Scientist: What surface of Darcynin 1 does this minibinder cover?

Colleague: A hydrophobic patch where helices meet strands, bordered by charged side chains.

Scientist: The target sequence is MTAAKPPVFTLFMLLRSQPAWLALSRAERGAYVAAEVSPILARWPQVGLRFYDAEAFSGRCTDLMVFETADLQAYAFLIDALRDTAFLGRPYFEVLEIIPALEDGYKACEAAA

The starting binder is SLTPEEDLEQLADFLEQSGLSADESERAMYDYIAELKREADANPDDPEFAQSVSALESIILFQISISRRRRRR

Computed backbone of the complex, before any changes:
């Protein structure tokens, strides 16, 4: 019997940009993210990240941050840190929802049987 | 040899000191990642380095994308 490998979660964070973010210039946005957000993301590189523009498809959601990891504790620490920033904490983005998911969860269930 | 956090700090310091335009800074960020990816490809027996470069790439792509969108404003 081999130890079960921890499952990889995909966590879809649905965001809405706020007026305070939109009021910044592109240069100000870039400087802010480089100084206050990107270093936090880099502290937990085991949490994969992809970022998507949702404006063409959704009336409420402007952006998706998609996290992928088998280490949910690292994810929780990462989100905790991000929520302390103006990025997620206020006023730049509103977190509309976080949807955790497993790709092909039935396959992991069958392997565990 | 550098962690993704150390690489990111080094890149940020370079961009801050260089006085580059937004477009020039974006190009410099892409070039930095491309160089690290070439280094990772040249050292296939160090998969941890390739993973670190992949993580750094994702963060830099996020940084570029989130700052540049909504050109309409």
């Amino acid at each position: 019997m081999t130890a079960a490998k921890p499952p990889v979660f995909t966590l879809f964070m649905l965001l809405r940009s706020q007026p305070a973010w939109l009021a910044l210039s592109r240069a100000e946005r870039g400087a802010y993210v480089a100084a206050e957000v990107s270093p936090i993301l880099a502290r937990w590189p085991q949490v994969g990240l992809r970022f998507y523009d949702a404006e063409a498809f959704s009336g409420r959601c402007t952006d998706l941050m998609v996290f992928e990891t088998a280490d949910l504790q690292a994810y929780a620490f990462l989100i905790d840190a991000l929520r302390d920033t103006a990025f997620l904490g206020r006023p730049y983005f509103e977190v509309l929802e976080i949807i955790p998911a497993l790709e092909d969860g039935y396959k992991a269930c069958e392997a565990a049987a | 040899s550098l962690t993704p956090e150390e690489d990111l700090e080094q890149l940020a310091d370079f961009l801050e000191q260089s006085g580059l335009s937004a477009d020039e800074s974006e190009r410099a960020m892409y070039d930095y990642i491309a160089e690290l990816k070439r280094e990772a490809d040249a050292n296939p027996d160090d998969p941890e380095f390739a993973q670190s470069v992949s993580a750094l790439e994702s963060i830099i792509l996020f940084q570029i994308s989130i700052s540049r969108r909504r050109r309409r404003r």

How are swaps judged?

Colleague: Structures and outcomes are all computed, not measured, with binding changes taken from how a prediction model scores each interface. Each variant is compared with the parent, the best design so far, and replaces it only if superior. Swapped residues are the binder's; their partners are the target's.

Scientist: Take F62Y+Q63K, in the third helix. Phe62 sits among Val33, Leu41, Phe51 and Met65, while Gln63 hydrogen-bonds to Ser38.

Colleague: The modelled interaction gets much weaker, with no reliable pose. A hydroxyl may suit that greasy pocket poorly, and lysine cannot accept a hydrogen bond.

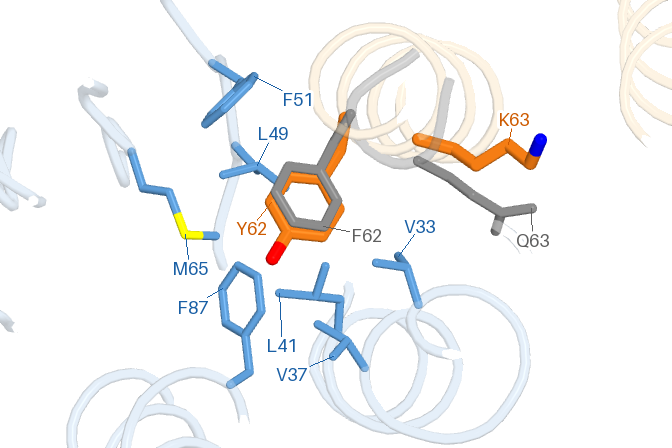
F62Y+Q63K overlaid on the parent's pose near Val33, Leu41 and Phe51, with old side chains gray, new ones orange and target residues blue. These views use one predicted model apiece and draw its polar contacts as dashes; the description keeps to bonds found in a majority of the models.

Scientist: What about E5H+R68P+R69T? Glu5 touches Ala42, Arg68 grazes Arg26, and the tail's Arg69 forms salt bridges with Asp53 and Asp63.

Colleague: It is inferior by the score. His5 adds Pro39, but Pro68 and Thr69 make no lasting contact. Losing the salt bridges probably hurts, and proline may distort the helix end.

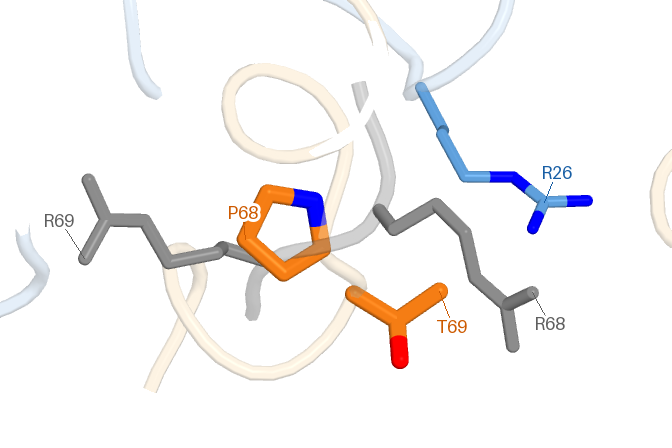
R68P and R69T near Arg26, with the parent overlaid on the variant's pose.

Scientist: And I66L+S67N+R70K? Ile66 lies against Trp21, Phe87 and Phe93, Ser67 touches Arg29, and Arg70 pairs with Glu55.

Colleague: This is far inferior, and the model cannot place it confidently. The swaps are chemically mild, so side-chain shape may matter, but the cause is unclear.

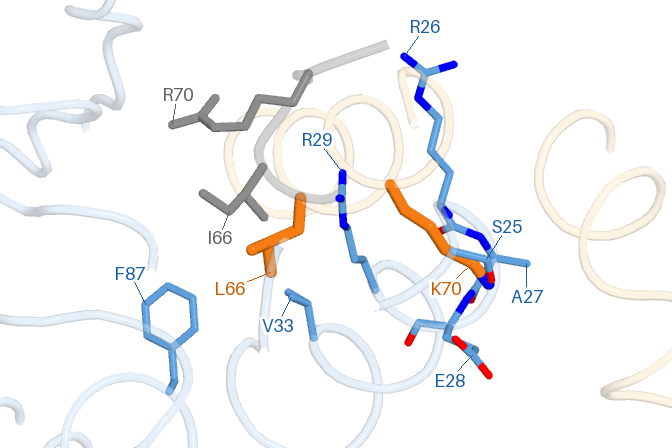
I66L and R70K overlaid on the parent's pose near Arg26, Val33 and Phe87.

Scientist: S58I+F62M+Q63L? Ser58 hydrogen-bonds to Leu49's backbone, Phe62 fills the pocket, and Gln63 bonds to Ser38.

Colleague: Predicted binding weakens sharply, leaving no dependable pose. Extra hydrophobicity apparently cannot replace the ring and polar groups removed.

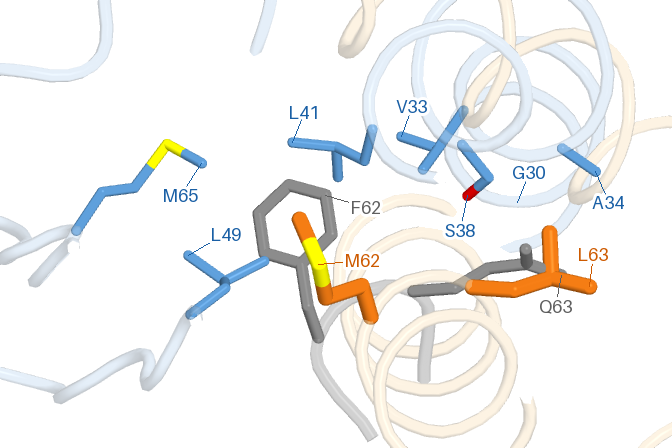
F62M+Q63L overlaid on the parent's pose near Val33, Ser38 and Leu41.

Scientist: How does A22P+Q51F+I66M fare? The binder's Ala22 and Gln51 have no stable partners, and Ile66 occupies the aromatic cluster.

Colleague: The modelled interaction gets stronger, making this the parent. Pro22, in the second helix, meets Arg26 and Ala27, the new Phe51 rests on Pro45, and Met66 keeps isoleucine's partners. Added packing or methionine's flexibility could explain it.

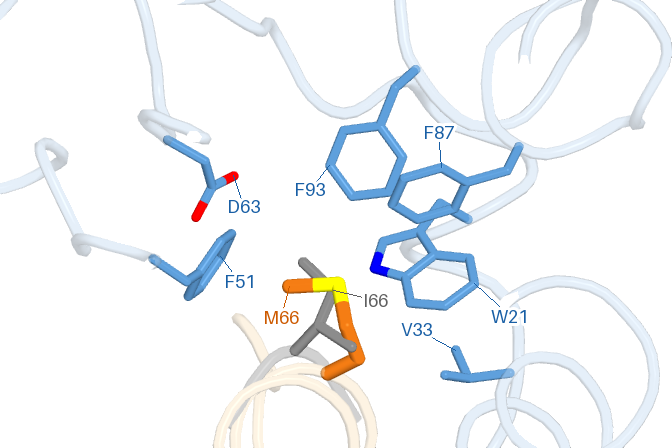
I66M among Trp21, Phe87 and Phe93.

Scientist: Then F51V+R70M? The binder's Phe51 leans on Pro45, and Arg70 now lies against Arg26.

Colleague: By the score, it is inferior. Val51 loses Pro45, Met70 only brushes Glu55, and the backbone bond from the binder's Ser67 to Arg26 disappears. These losses may add up, though none is tested alone.

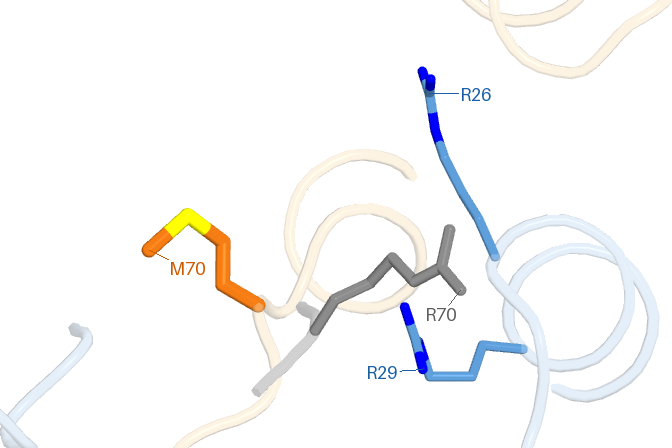
R70M near Arg26 and Arg29.

Scientist: What of F51Y+A55V+I59K? The binder's Phe51 and Ala55 touch Pro45, while Ile59 nestles against Ser38, Leu41 and Ala42.

Colleague: The modelled interaction is far weaker, without a trustworthy pose. Burying lysine's charge in that largely nonpolar spot is a plausible cause.

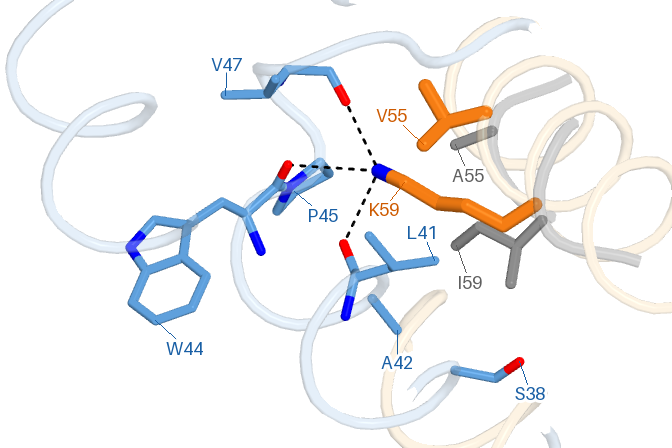
I59K and A55V near Leu41, Ala42 and Pro45.

Scientist: D23N+I59L+R68F? Asp23 forms a salt bridge with Arg26, Arg68 sits near that same positive charge, and Ile59 covers Ala42.

Colleague: It scores as far inferior. Asn23 loses the bridge, Leu59 misses Ala42, Phe68 hardly reaches Arg26, and the binder's Pro22 comes away. Any relief from repulsion seems outweighed by loosening the second helix's hold.

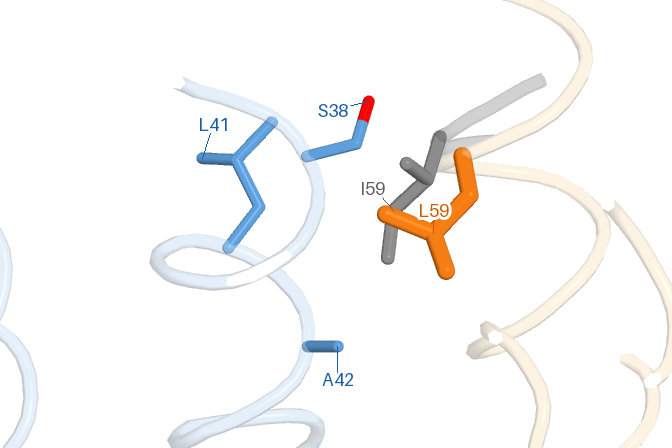
I59L beside Ser38, Leu41 and Ala42.

Scientist: Consider L8R+Q63H+R69Q. Leu8, in the first helix, and Gln63 both contact Ser38, while Arg69 pairs with Asp53, Glu55 and Asp63.

Colleague: Predicted binding falls steeply, and the placement is uncertain. Neutral glutamine cannot form those salt bridges, and both swaps near Ser38 could add crowding.

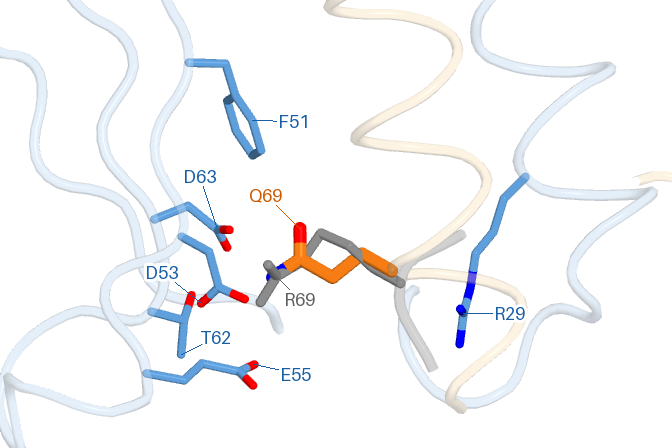
R69Q overlaid on the parent's pose near Asp53, Glu55 and Asp63.

Scientist: And E5F+Q63W? Glu5 touches Ala42 and Arg43, and Gln63 lies along Val33 and Ala34.

Colleague: That is much inferior by the score, with no convincing pose. Tryptophan may be too bulky against the target helix, and Phe5 removes a negative charge beside Arg43.

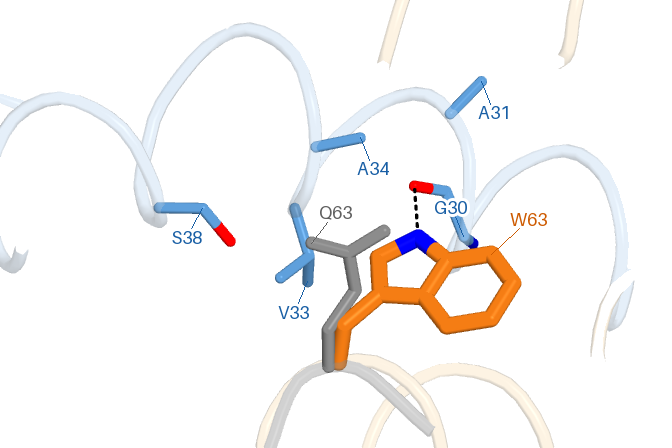
Q63W near Val33, Ala34 and Ser38.

Scientist: What happens with S58A+R70G? Ser58 now only skims Leu49, and Arg70 rests on Arg26.

Colleague: It is superior by the score and carries forward. Both new residues touch the target only lightly, but the binder's Ser67 and Arg69 gain backbone hydrogen bonds to Arg29 and Trp21 respectively. Glycine may let the tail settle, while alanine favors a helix.

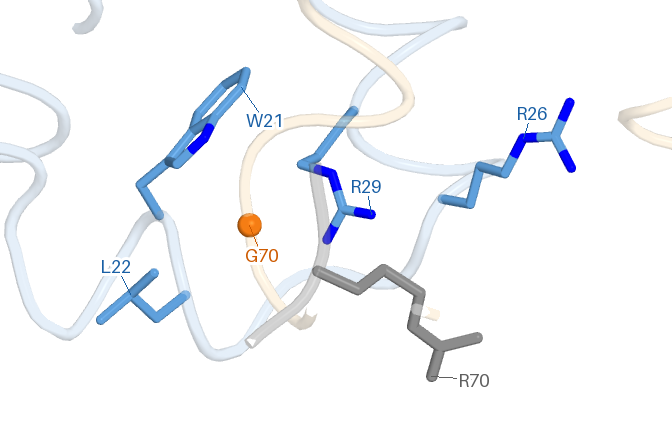
R70G near Trp21, Leu22 and Arg29.

Scientist: Next, A58S+Q63E? Ala58 grazes Leu49, and Gln63 still bonds to Ser38.

Colleague: The modelled interaction gets weaker. Ser58 also grazes Leu49 and Glu63 keeps the bond, so contacts explain little, though the binder's Glu5 leaves Arg43. Partly burying glutamate's charge may be costly.

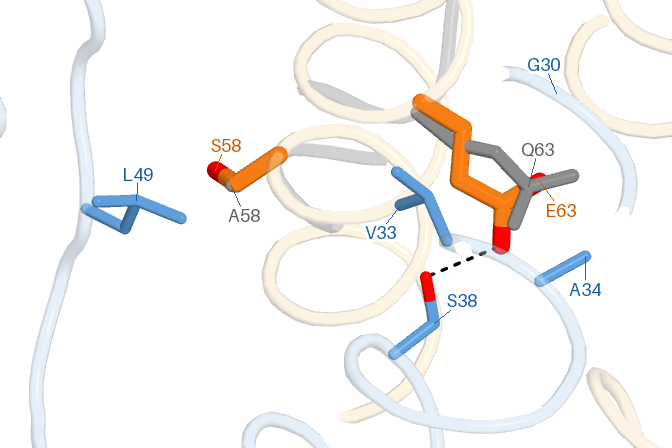
Q63E and A58S near Val33, Ser38 and Leu49.

Scientist: A55V+Q63E+R69H? Ala55 touches Pro45, Gln63 bonds to Ser38, and Arg69 engages the acidic cluster and Thr62's backbone.

Colleague: The score puts it far below the parent. Val55 and Glu63 keep their partners, while His69 hydrogen-bonds to Asp63 but makes no salt bridges. Shorter, mostly neutral histidine probably serves that cluster poorly.

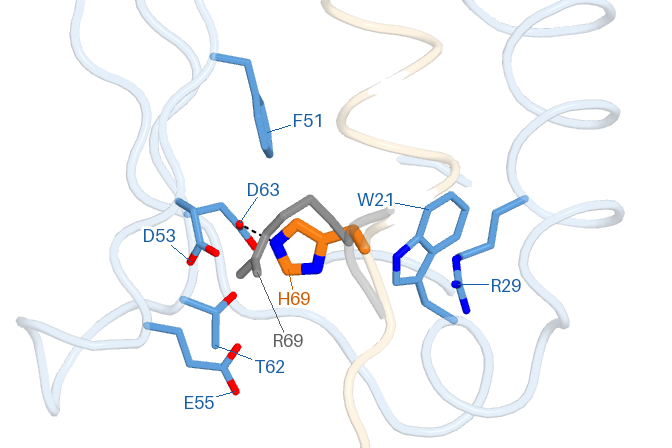
R69H near Asp53, Glu55 and Asp63.

Scientist: How about P4R+F51Q+A55R? Pro4 brushes Ala42, and the binder's Phe51 and Ala55 both rest on Pro45.

Colleague: The modelled interaction strengthens, so this becomes the parent. Arg4 stays peripheral and Gln51 lets go, but Arg55 hydrogen-bonds to the backbones of Leu41, Ala42, Trp44 and Val47. It likely caps the carbonyls exposed where the target helix ends, although the binder's Glu5 also gains a salt bridge with Arg43.

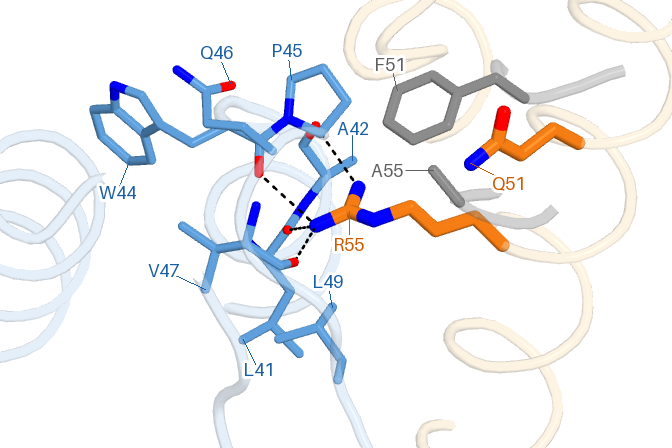
A55R and F51Q near Leu41, Ala42, Trp44 and Val47.

Scientist: And A12R+A58S+I60L? Ala12 sits against Ala34, Ala58 skims the target's Phe51, and Ile60 has no regular partner.

Colleague: It is far inferior by the score and lacks a reliable pose. Arginine may not fit where the helices approach closely, or the other swaps may unsettle the binder's fold.

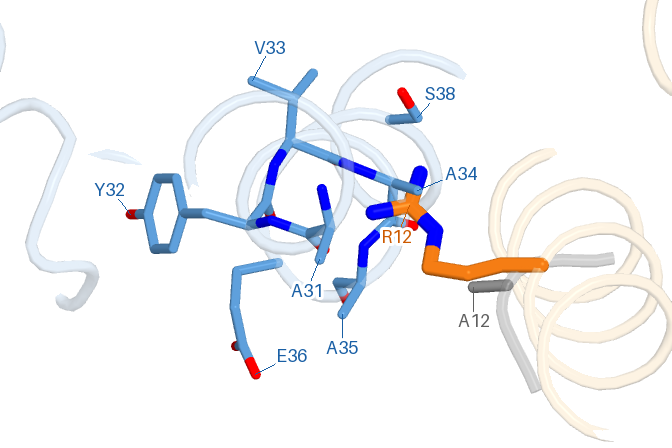
A12R overlaid on the parent's pose near Ala31, Ala34 and Ala35.

Scientist: T3Y+R69Y+R72F? Thr3 touches Arg43 and Pro45, Arg69 holds the acidic cluster, and Arg72 grazes Leu22.

Colleague: The modelled interaction becomes much weaker, with no credible placement. Tyrosine cannot supply Arg69's charge, which again seems the likeliest problem.

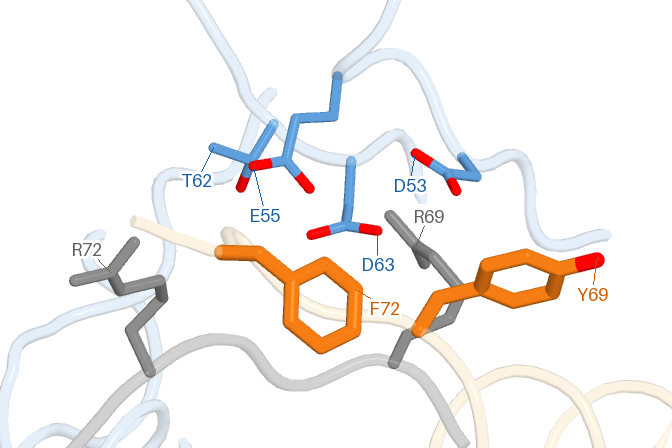
R69Y and R72F near Asp53, Glu55 and Asp63.

Scientist: Which design is best overall?

Colleague: The one carrying P4R+A22P+A55R+S58A+I66M+R70G, far superior to the start by the score, with a confidently predicted interface: SLTREEDLEQLADFLEQSGLSPDESERAMYDYIAELKREADANPDDPEFAQSVSRLEAIILFQISMSRRGRRR

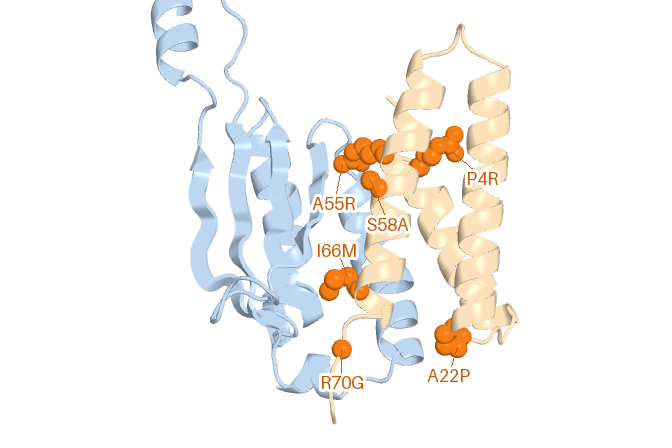
The final complex, with the target pale blue, the binder pale orange and side chains that differ from the start as orange spheres.

Scientist: So what does this target want?

Colleague: Swaps always come in groups, so individual roles are inferred. The predictions favor a hydrophobic stripe on the binder's third helix: Ile59 against Leu41 and Ala42, Phe62 in the pocket, and Met66 by Trp21 and Phe93, with neutral Gln63 bonding to Ser38. Arginines anchor both ends, Arg55 at the target's exposed backbone and Arg69 at Asp53, Glu55 and Asp63. Around these, they favor acidic binder residues facing Arg26 and Arg43, small side chains at 12 and 58, and glycine at 70. They argue against charge at 59, bulk or charge at 63, and replacing Phe62 or Arg69.